User: The target is urease accessory protein UreE from a Verrucomicrobiota bacterium.

Target sequence: MRRFTKLTGRDETAGIPILVLPFELRRKSRQVVRLETGEEAGLLLAPGTVLHSGDIVESDDGSRIRIEAAKEELMAVTASDSFLISRAAYHLGNRHTAVQIEPDRLLLAFDPVLREMLIGLGVTVVATCEPFTPEPGAYGGGHKHGHDETFAEDQALAQRAFHEHEGPNDSCSRSRIE

Starting binder: SEEERIRRLKRNIKKYERLVARAEELIEIMKNNPKGSEKFVKAQIKLEGTIQAMEFTLKEISLLL

The predicted pose of the binder on its target:
Amino acid sequence: MRRFTKLTGRDETAGIPILVLPFELRRKSRQVVRLETGEEAGLLLAPGTVLHSGDIVESDDGSRIRIEAAKEELMAVTASDSFLISRAAYHLGNRHTAVQIEPDRLLLAFDPVLREMLIGLGVTVVATCEPFTPEPGAYGGGHKHGHDETFAEDQALAQRAFHEHEGPNDSCSRSRIE
Amino acid sequence: SEEERIRRLKRNIKKYERLVARAEELIEIMKNNPKGSEKFVKAQIKLEGTIQAMEFTLKEISLLL
């Protein structure tokens, strides 16, 4: 079984095979993944490694793959008043929540418990299906929400990403209800 | 709120229980396959990842207590 053990930088050169992973899998330093060819391979990176979209990992045989962030079911937090966005970020930080910070909104994994809290703060919360790139730092070792699911669910998601015609709709079918 | 904390705690305990059951499945696979075989090696890698998830979940539980 091929073993990808080296994080060698970033490369957007065409022709490098792509491995599409959601954030919860991009933070797992030890896992079995299914490549586009159907081959199962090991990701065996240093503990605490978090992969980002565009990262290159290299196998023991010298082959390389590029990591791409999967589209995920997220909540987008907006408000007309920037003070409310700052307050939302503070309360999410107190809960050790992985948050992507953008100039005009926050993104986090869809979570009905956090949705209720955020609405109570007076911000707008809308479901969306987008790649998730949360802020690095304190959240790396203590991520609490997101889809830190059982191994079976993680494997099924990775398997669907490799075996289907990359229909973007399939990765976020649950989010369309919102 | 206390209600929110308890809901999050219950959710994380349930997740931890699923991870333990998964780890037990992987250990059984390792017991039933030769050391160094492809099935053994895959189960071992998956078990290491499951243990990492269990550690994250226990840390969350501790912060909610």

All structures and outcomes here are computed predictions, with nothing measured in a lab.

What happens on mutating binder lysine 46 to glutamate and glycine 49 to serine?

Model: Predicted affinity is much lower. Originally, Lys46 rests against target Val32, and Gly49 grazes target Lys28 and Arg30. Serine may crowd that spot, but the mutant has no reliable placement to show this. The starting binder remains the current lead.

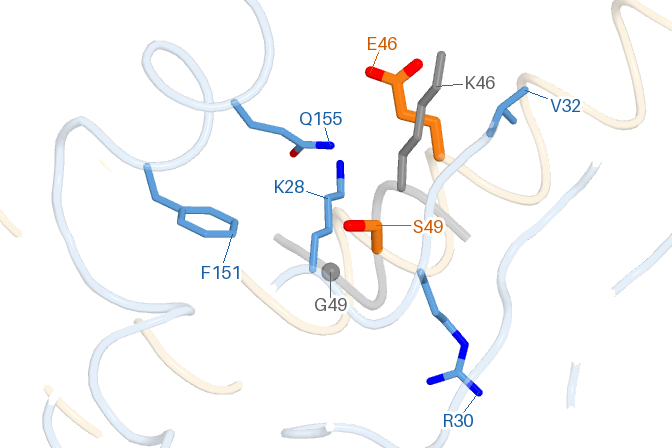
Lysine 46 to glutamate and glycine 49 to serine, with old side chains gray, new ones orange, and target residues including Lys28, Arg30 and Val32 blue. In every panel, a dashed line is a polar contact in that particular model; the discussion ignores those that don't recur across predictions.

User: What about arginine 8 to glutamate, lysine 42 to asparagine and glutamine 52 to tryptophan?

Model: This mutant has far lower predicted affinity and no dependable binding position. In the current lead, Arg8 contacts target Arg95 and Val113, Lys42 forms a salt bridge with target Glu40, and Gln52 hydrogen-bonds to target Ser29. Losing any of these could contribute.

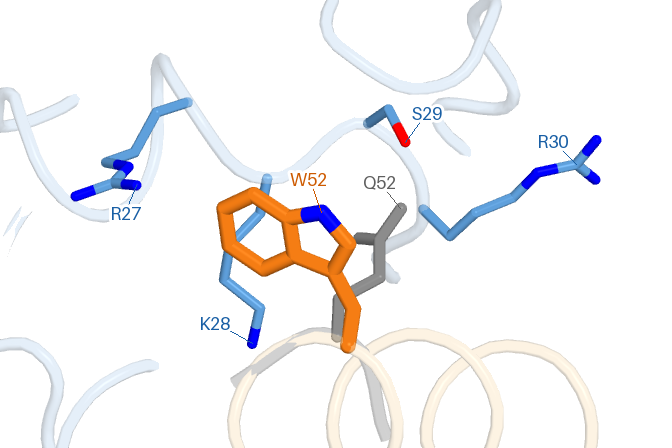
Glutamine 52 to tryptophan, overlaid on the lead's pose beside target Ser29 and Arg30.

User: And glutamate 48 to tryptophan with leucine 63 to arginine?

Model: Predicted affinity falls sharply, and the placement is uncertain. Tryptophan cannot keep Glu48's salt bridge to target Arg30, while arginine puts a charge where Leu63 lies against target His96. Either might be responsible.

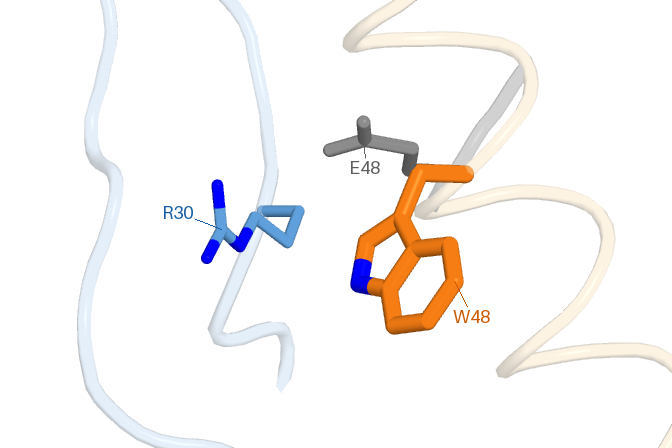
Glutamate 48 to tryptophan, overlaid on the lead's pose beside target Arg30.

User: How about isoleucine 45 to leucine, phenylalanine 56 to isoleucine and threonine 57 to tryptophan?

Model: Predicted affinity is lower. Ile45 nestles among target Gln31, Val32 and Leu44, Phe56 lies against target Arg27, and Thr57 has no consistent partner. Side-chain shape may matter at the first two sites, though the mutant's contacts are unresolved.

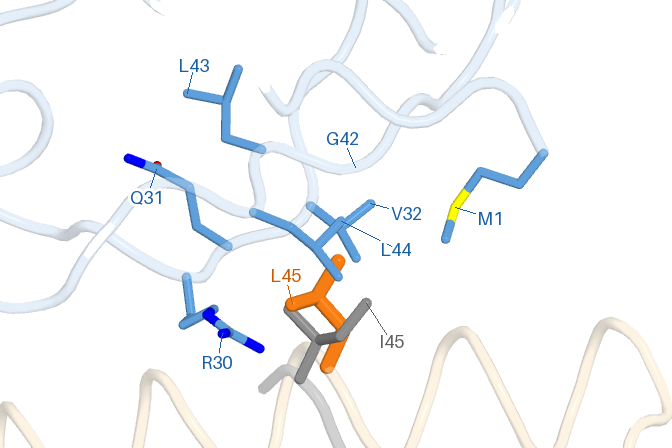
Isoleucine 45 to leucine, with target Gln31, Val32 and Leu44.

User: What do lysine 15 to glutamate, glycine 49 to serine and glutamine 52 to glutamate do?

Model: They give much lower predicted affinity, with no trustworthy arrangement. Lys15 touches target Asp148, which could repel a glutamate. Glutamate 52 lacks glutamine's hydrogen-bond donor, perhaps disturbing the bond to target Ser29. Serine 49 is again a suspect, but never appears alone.

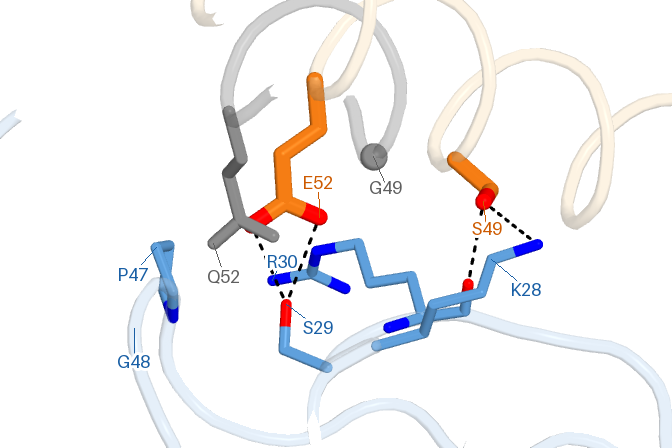
Glutamine 52 to glutamate and glycine 49 to serine, with target Lys28, Ser29 and Arg30.

User: What about lysine 46 to methionine and phenylalanine 56 to tryptophan?

Model: Predicted affinity is higher, making this the current lead. The binder shifts, with Met46 keeping the contact with target Val32 and Trp56 reaching target Lys28 as well as Arg27. Uncharged methionine plausibly suits valine better, and the larger ring can cover more of those long basic side chains. Their contributions cannot be separated here.

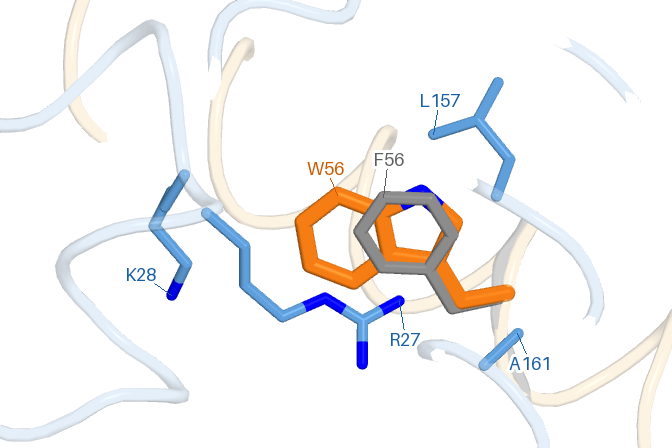
Phenylalanine 56 to tryptophan beside target Arg27 and Lys28, with the old binder overlaid on the new pose.

User: And arginine 8 to methionine with isoleucine 51 to phenylalanine?

Model: Predicted affinity rises, and both mutations join the current lead. Arg8 hydrogen-bonds to the backbone of target Arg95 but brings two positive charges together. Met8 instead sits against target Val113 and Leu114, probably trading repulsion for hydrophobic contact. The binder also moves, and its Lys15 gains a salt bridge to target Glu149. Position 51 has no regular partner before or after.

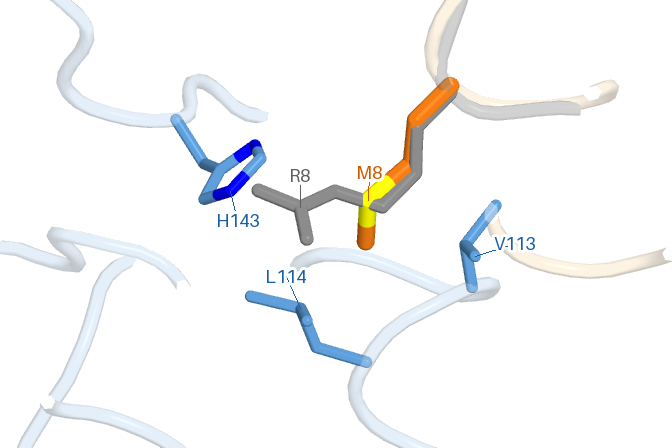
Arginine 8 to methionine beside target Val113 and Leu114, with the old binder overlaid on the new pose.

User: How do lysine 42 to histidine, glutamate 60 to isoleucine and leucine 63 to phenylalanine fare?

Model: Predicted affinity is far lower, and the mutant cannot be placed reliably. Lys42 touches target Met1 and Val32 and pairs with target Glu40, a bridge that shorter, mostly neutral histidine is unlikely to keep. Glu60 only skims target Gly141 to His143, while replacing Leu63 could upset the fit against target His96.

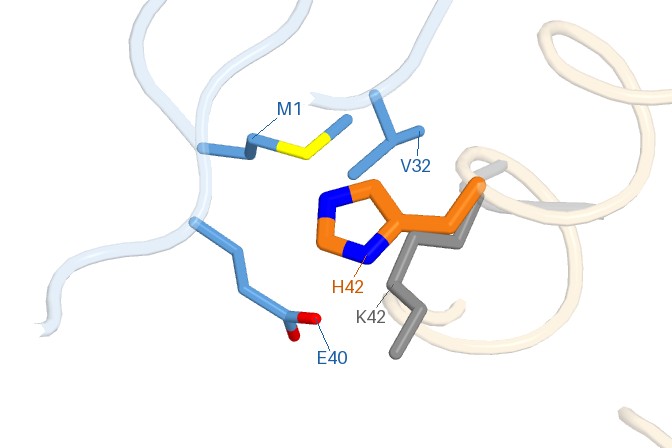
Lysine 42 to histidine, overlaid on the lead's pose beside target Met1, Val32 and Glu40.

User: What about threonine 50 to arginine, alanine 53 to proline and lysine 59 to tyrosine?

Model: Predicted affinity is about the same, so the current lead stays. Where Thr50 grazes target Lys28, Arg50 meets target Thr150 and bridges to Asp154. Pro53 keeps alanine's contact with target Glu149, and Tyr59 loses a faint one with target Gly140. Proline's strain on the helix might offset the new bridge.

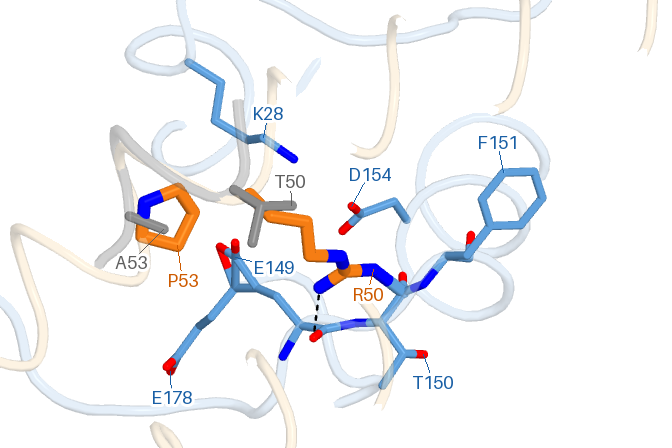
Threonine 50 to arginine and alanine 53 to proline, with target Glu149, Thr150 and Asp154.

User: And methionine 46 to isoleucine with glutamine 52 to histidine?

Model: Predicted affinity drops steeply, leaving no clear binding position. In the current lead, Gln52 hydrogen-bonds to both the backbone and side chain of target Ser29, a geometry histidine may not reproduce. Branched isoleucine could also fit target Val32 less well than Met46.

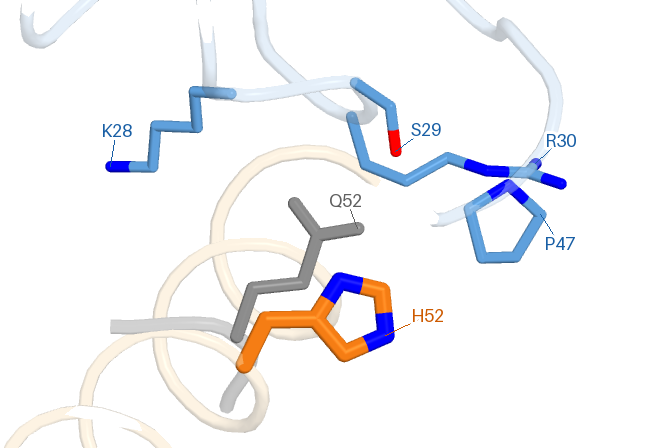
Glutamine 52 to histidine, overlaid on the lead's pose beside target Ser29 and Arg30.

User: What follows from isoleucine 6 to lysine and tryptophan 56 to phenylalanine?

Model: The mutant's predicted affinity is lower. Phe56 retains target Arg27 but exchanges Lys28 for Lys144. Binder Arg22 loses a salt bridge to target Asp154, although binder Gln52 gains contact with target Arg30. Neither residue at position 6 steadily engages the target, so the smaller ring is the likelier cause.

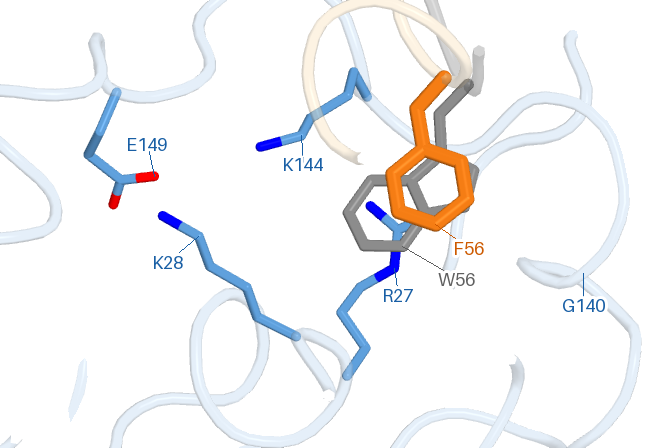
Tryptophan 56 to phenylalanine, with target Arg27, Lys28 and Lys144.

User: How about arginine 18 to alanine, glutamine 52 to lysine and glutamate 60 to valine?

Model: Predicted affinity is much lower, with the placement unresolved. Alanine removes Arg18's salt bridge to target Asp148, while Glu60 has little contact to lose. Lysine 52 may disrupt the bonds to target Ser29 and be repelled by the neighboring Lys28 and Arg30.

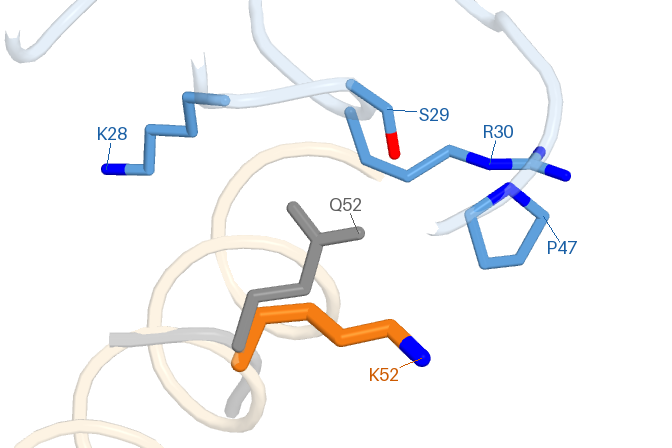
Glutamine 52 to lysine, overlaid on the lead's pose beside target Lys28, Ser29 and Arg30.

User: And arginine 7 to valine, alanine 53 to aspartate and leucine 63 to histidine?

Model: Predicted affinity is higher, and this becomes the current lead. Position 53 trades contact with target Glu149 for a salt bridge to target Lys28, plausibly suiting that basic patch. His63 stays against target His96. Val7 gives up arginine's bridge to target Glu116 and only brushes Val113. As the binder shifts, its Gln52 gains a hydrogen bond to the backbone of target Arg30, while its Lys15 and Arg22 lose their bridges. No single mutation can be credited.

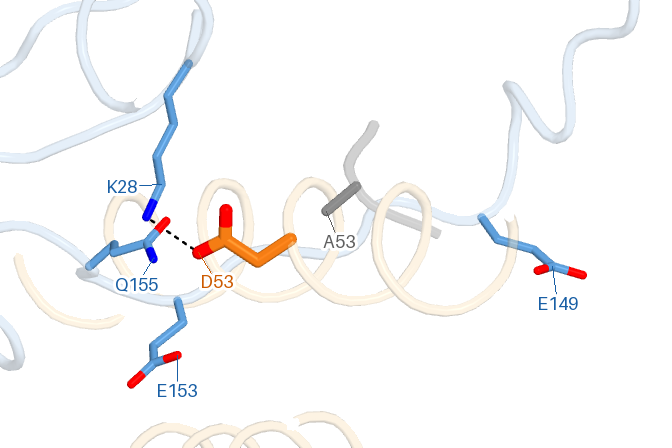
Alanine 53 to aspartate, with target Lys28 and Glu149.

User: What about arginine 22 to glutamate, phenylalanine 40 to tryptophan and glutamate 55 to glycine?

Model: Predicted affinity hardly changes, so the current lead stands. The binder sits differently, but none of the replaced residues has a lasting target contact, and only Gly55 gains any, lightly touching target Asp154 and Ala158.

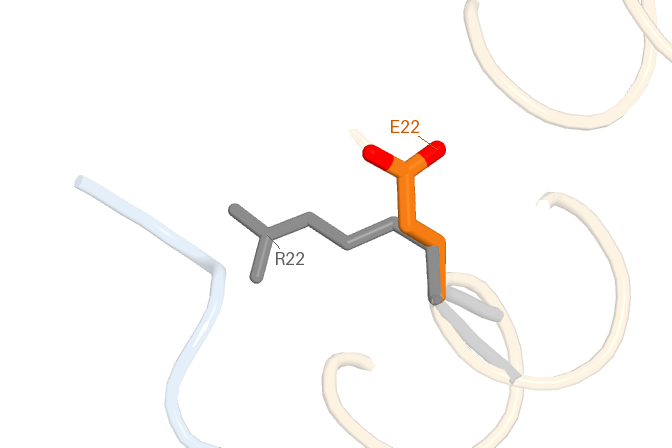
Arginine 22 to glutamate, with the old binder overlaid on the new pose and no target residue near enough to draw.

User: And arginine 22 to glutamate with glutamate 25 to arginine?

Model: Predicted affinity is essentially unchanged, and neither mutation is kept. Both positions start without a stable partner. The binder shifts and Glu22 meets target Arg160, apparently to little effect, while Arg25 remains free.

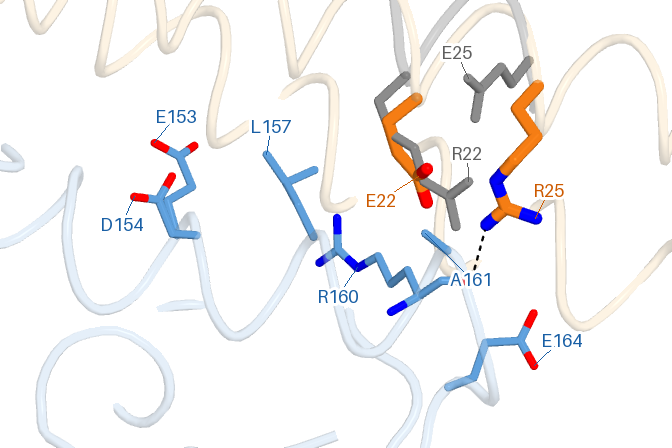
Arginine 22 to glutamate and glutamate 25 to arginine, with target Asp154, Leu157 and Arg160.

User: Which design comes out best, and what does this target want?

Model: The best is the current lead: SEEERIVMLKRNIKKYERLVARAEELIEIMKNNPKGSEKFVKAQIMLEGTFQDMEWTLKEISHLL

It carries Val7, Met8, Met46, Phe51, Asp53, Trp56 and His63. Its predicted affinity is far higher than the starting binder's, and its interface is modelled with confidence.

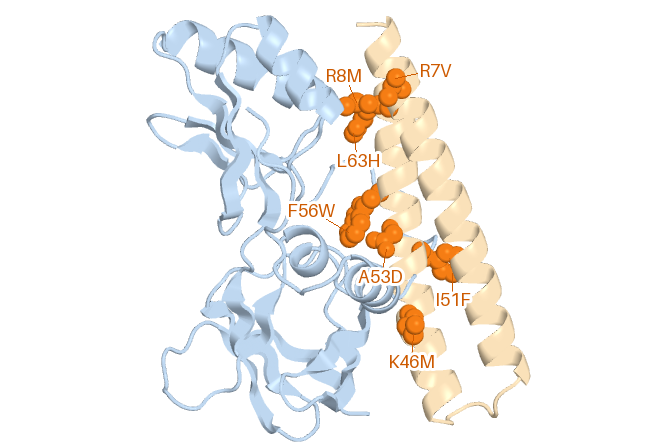
The final complex, with the target pale blue, the binder pale orange and mutated side chains as orange spheres.

On the binder's second helix, the predictions favor Gln52 hydrogen-bonding to target Ser29 and Arg30, acidic Glu48 and Asp53 pairing with target Arg30 and Lys28, and the broad Trp56 ring against target Arg27 and Lys28. Hydrophobic Ile45 and Met46 cover target Val32, Lys42 pairs with target Glu40, and His63 meets target His96. On the first helix, they favor nonpolar Met8 against target Val113 and Leu114, with binder Glu4 and Arg11 bridging to target Arg95 and Asp111.

The predictions argue against replacing binder Gln52, Lys42 or Glu48, putting serine at 49, or shrinking the ring at 56, although each caution comes from mutants with several changes.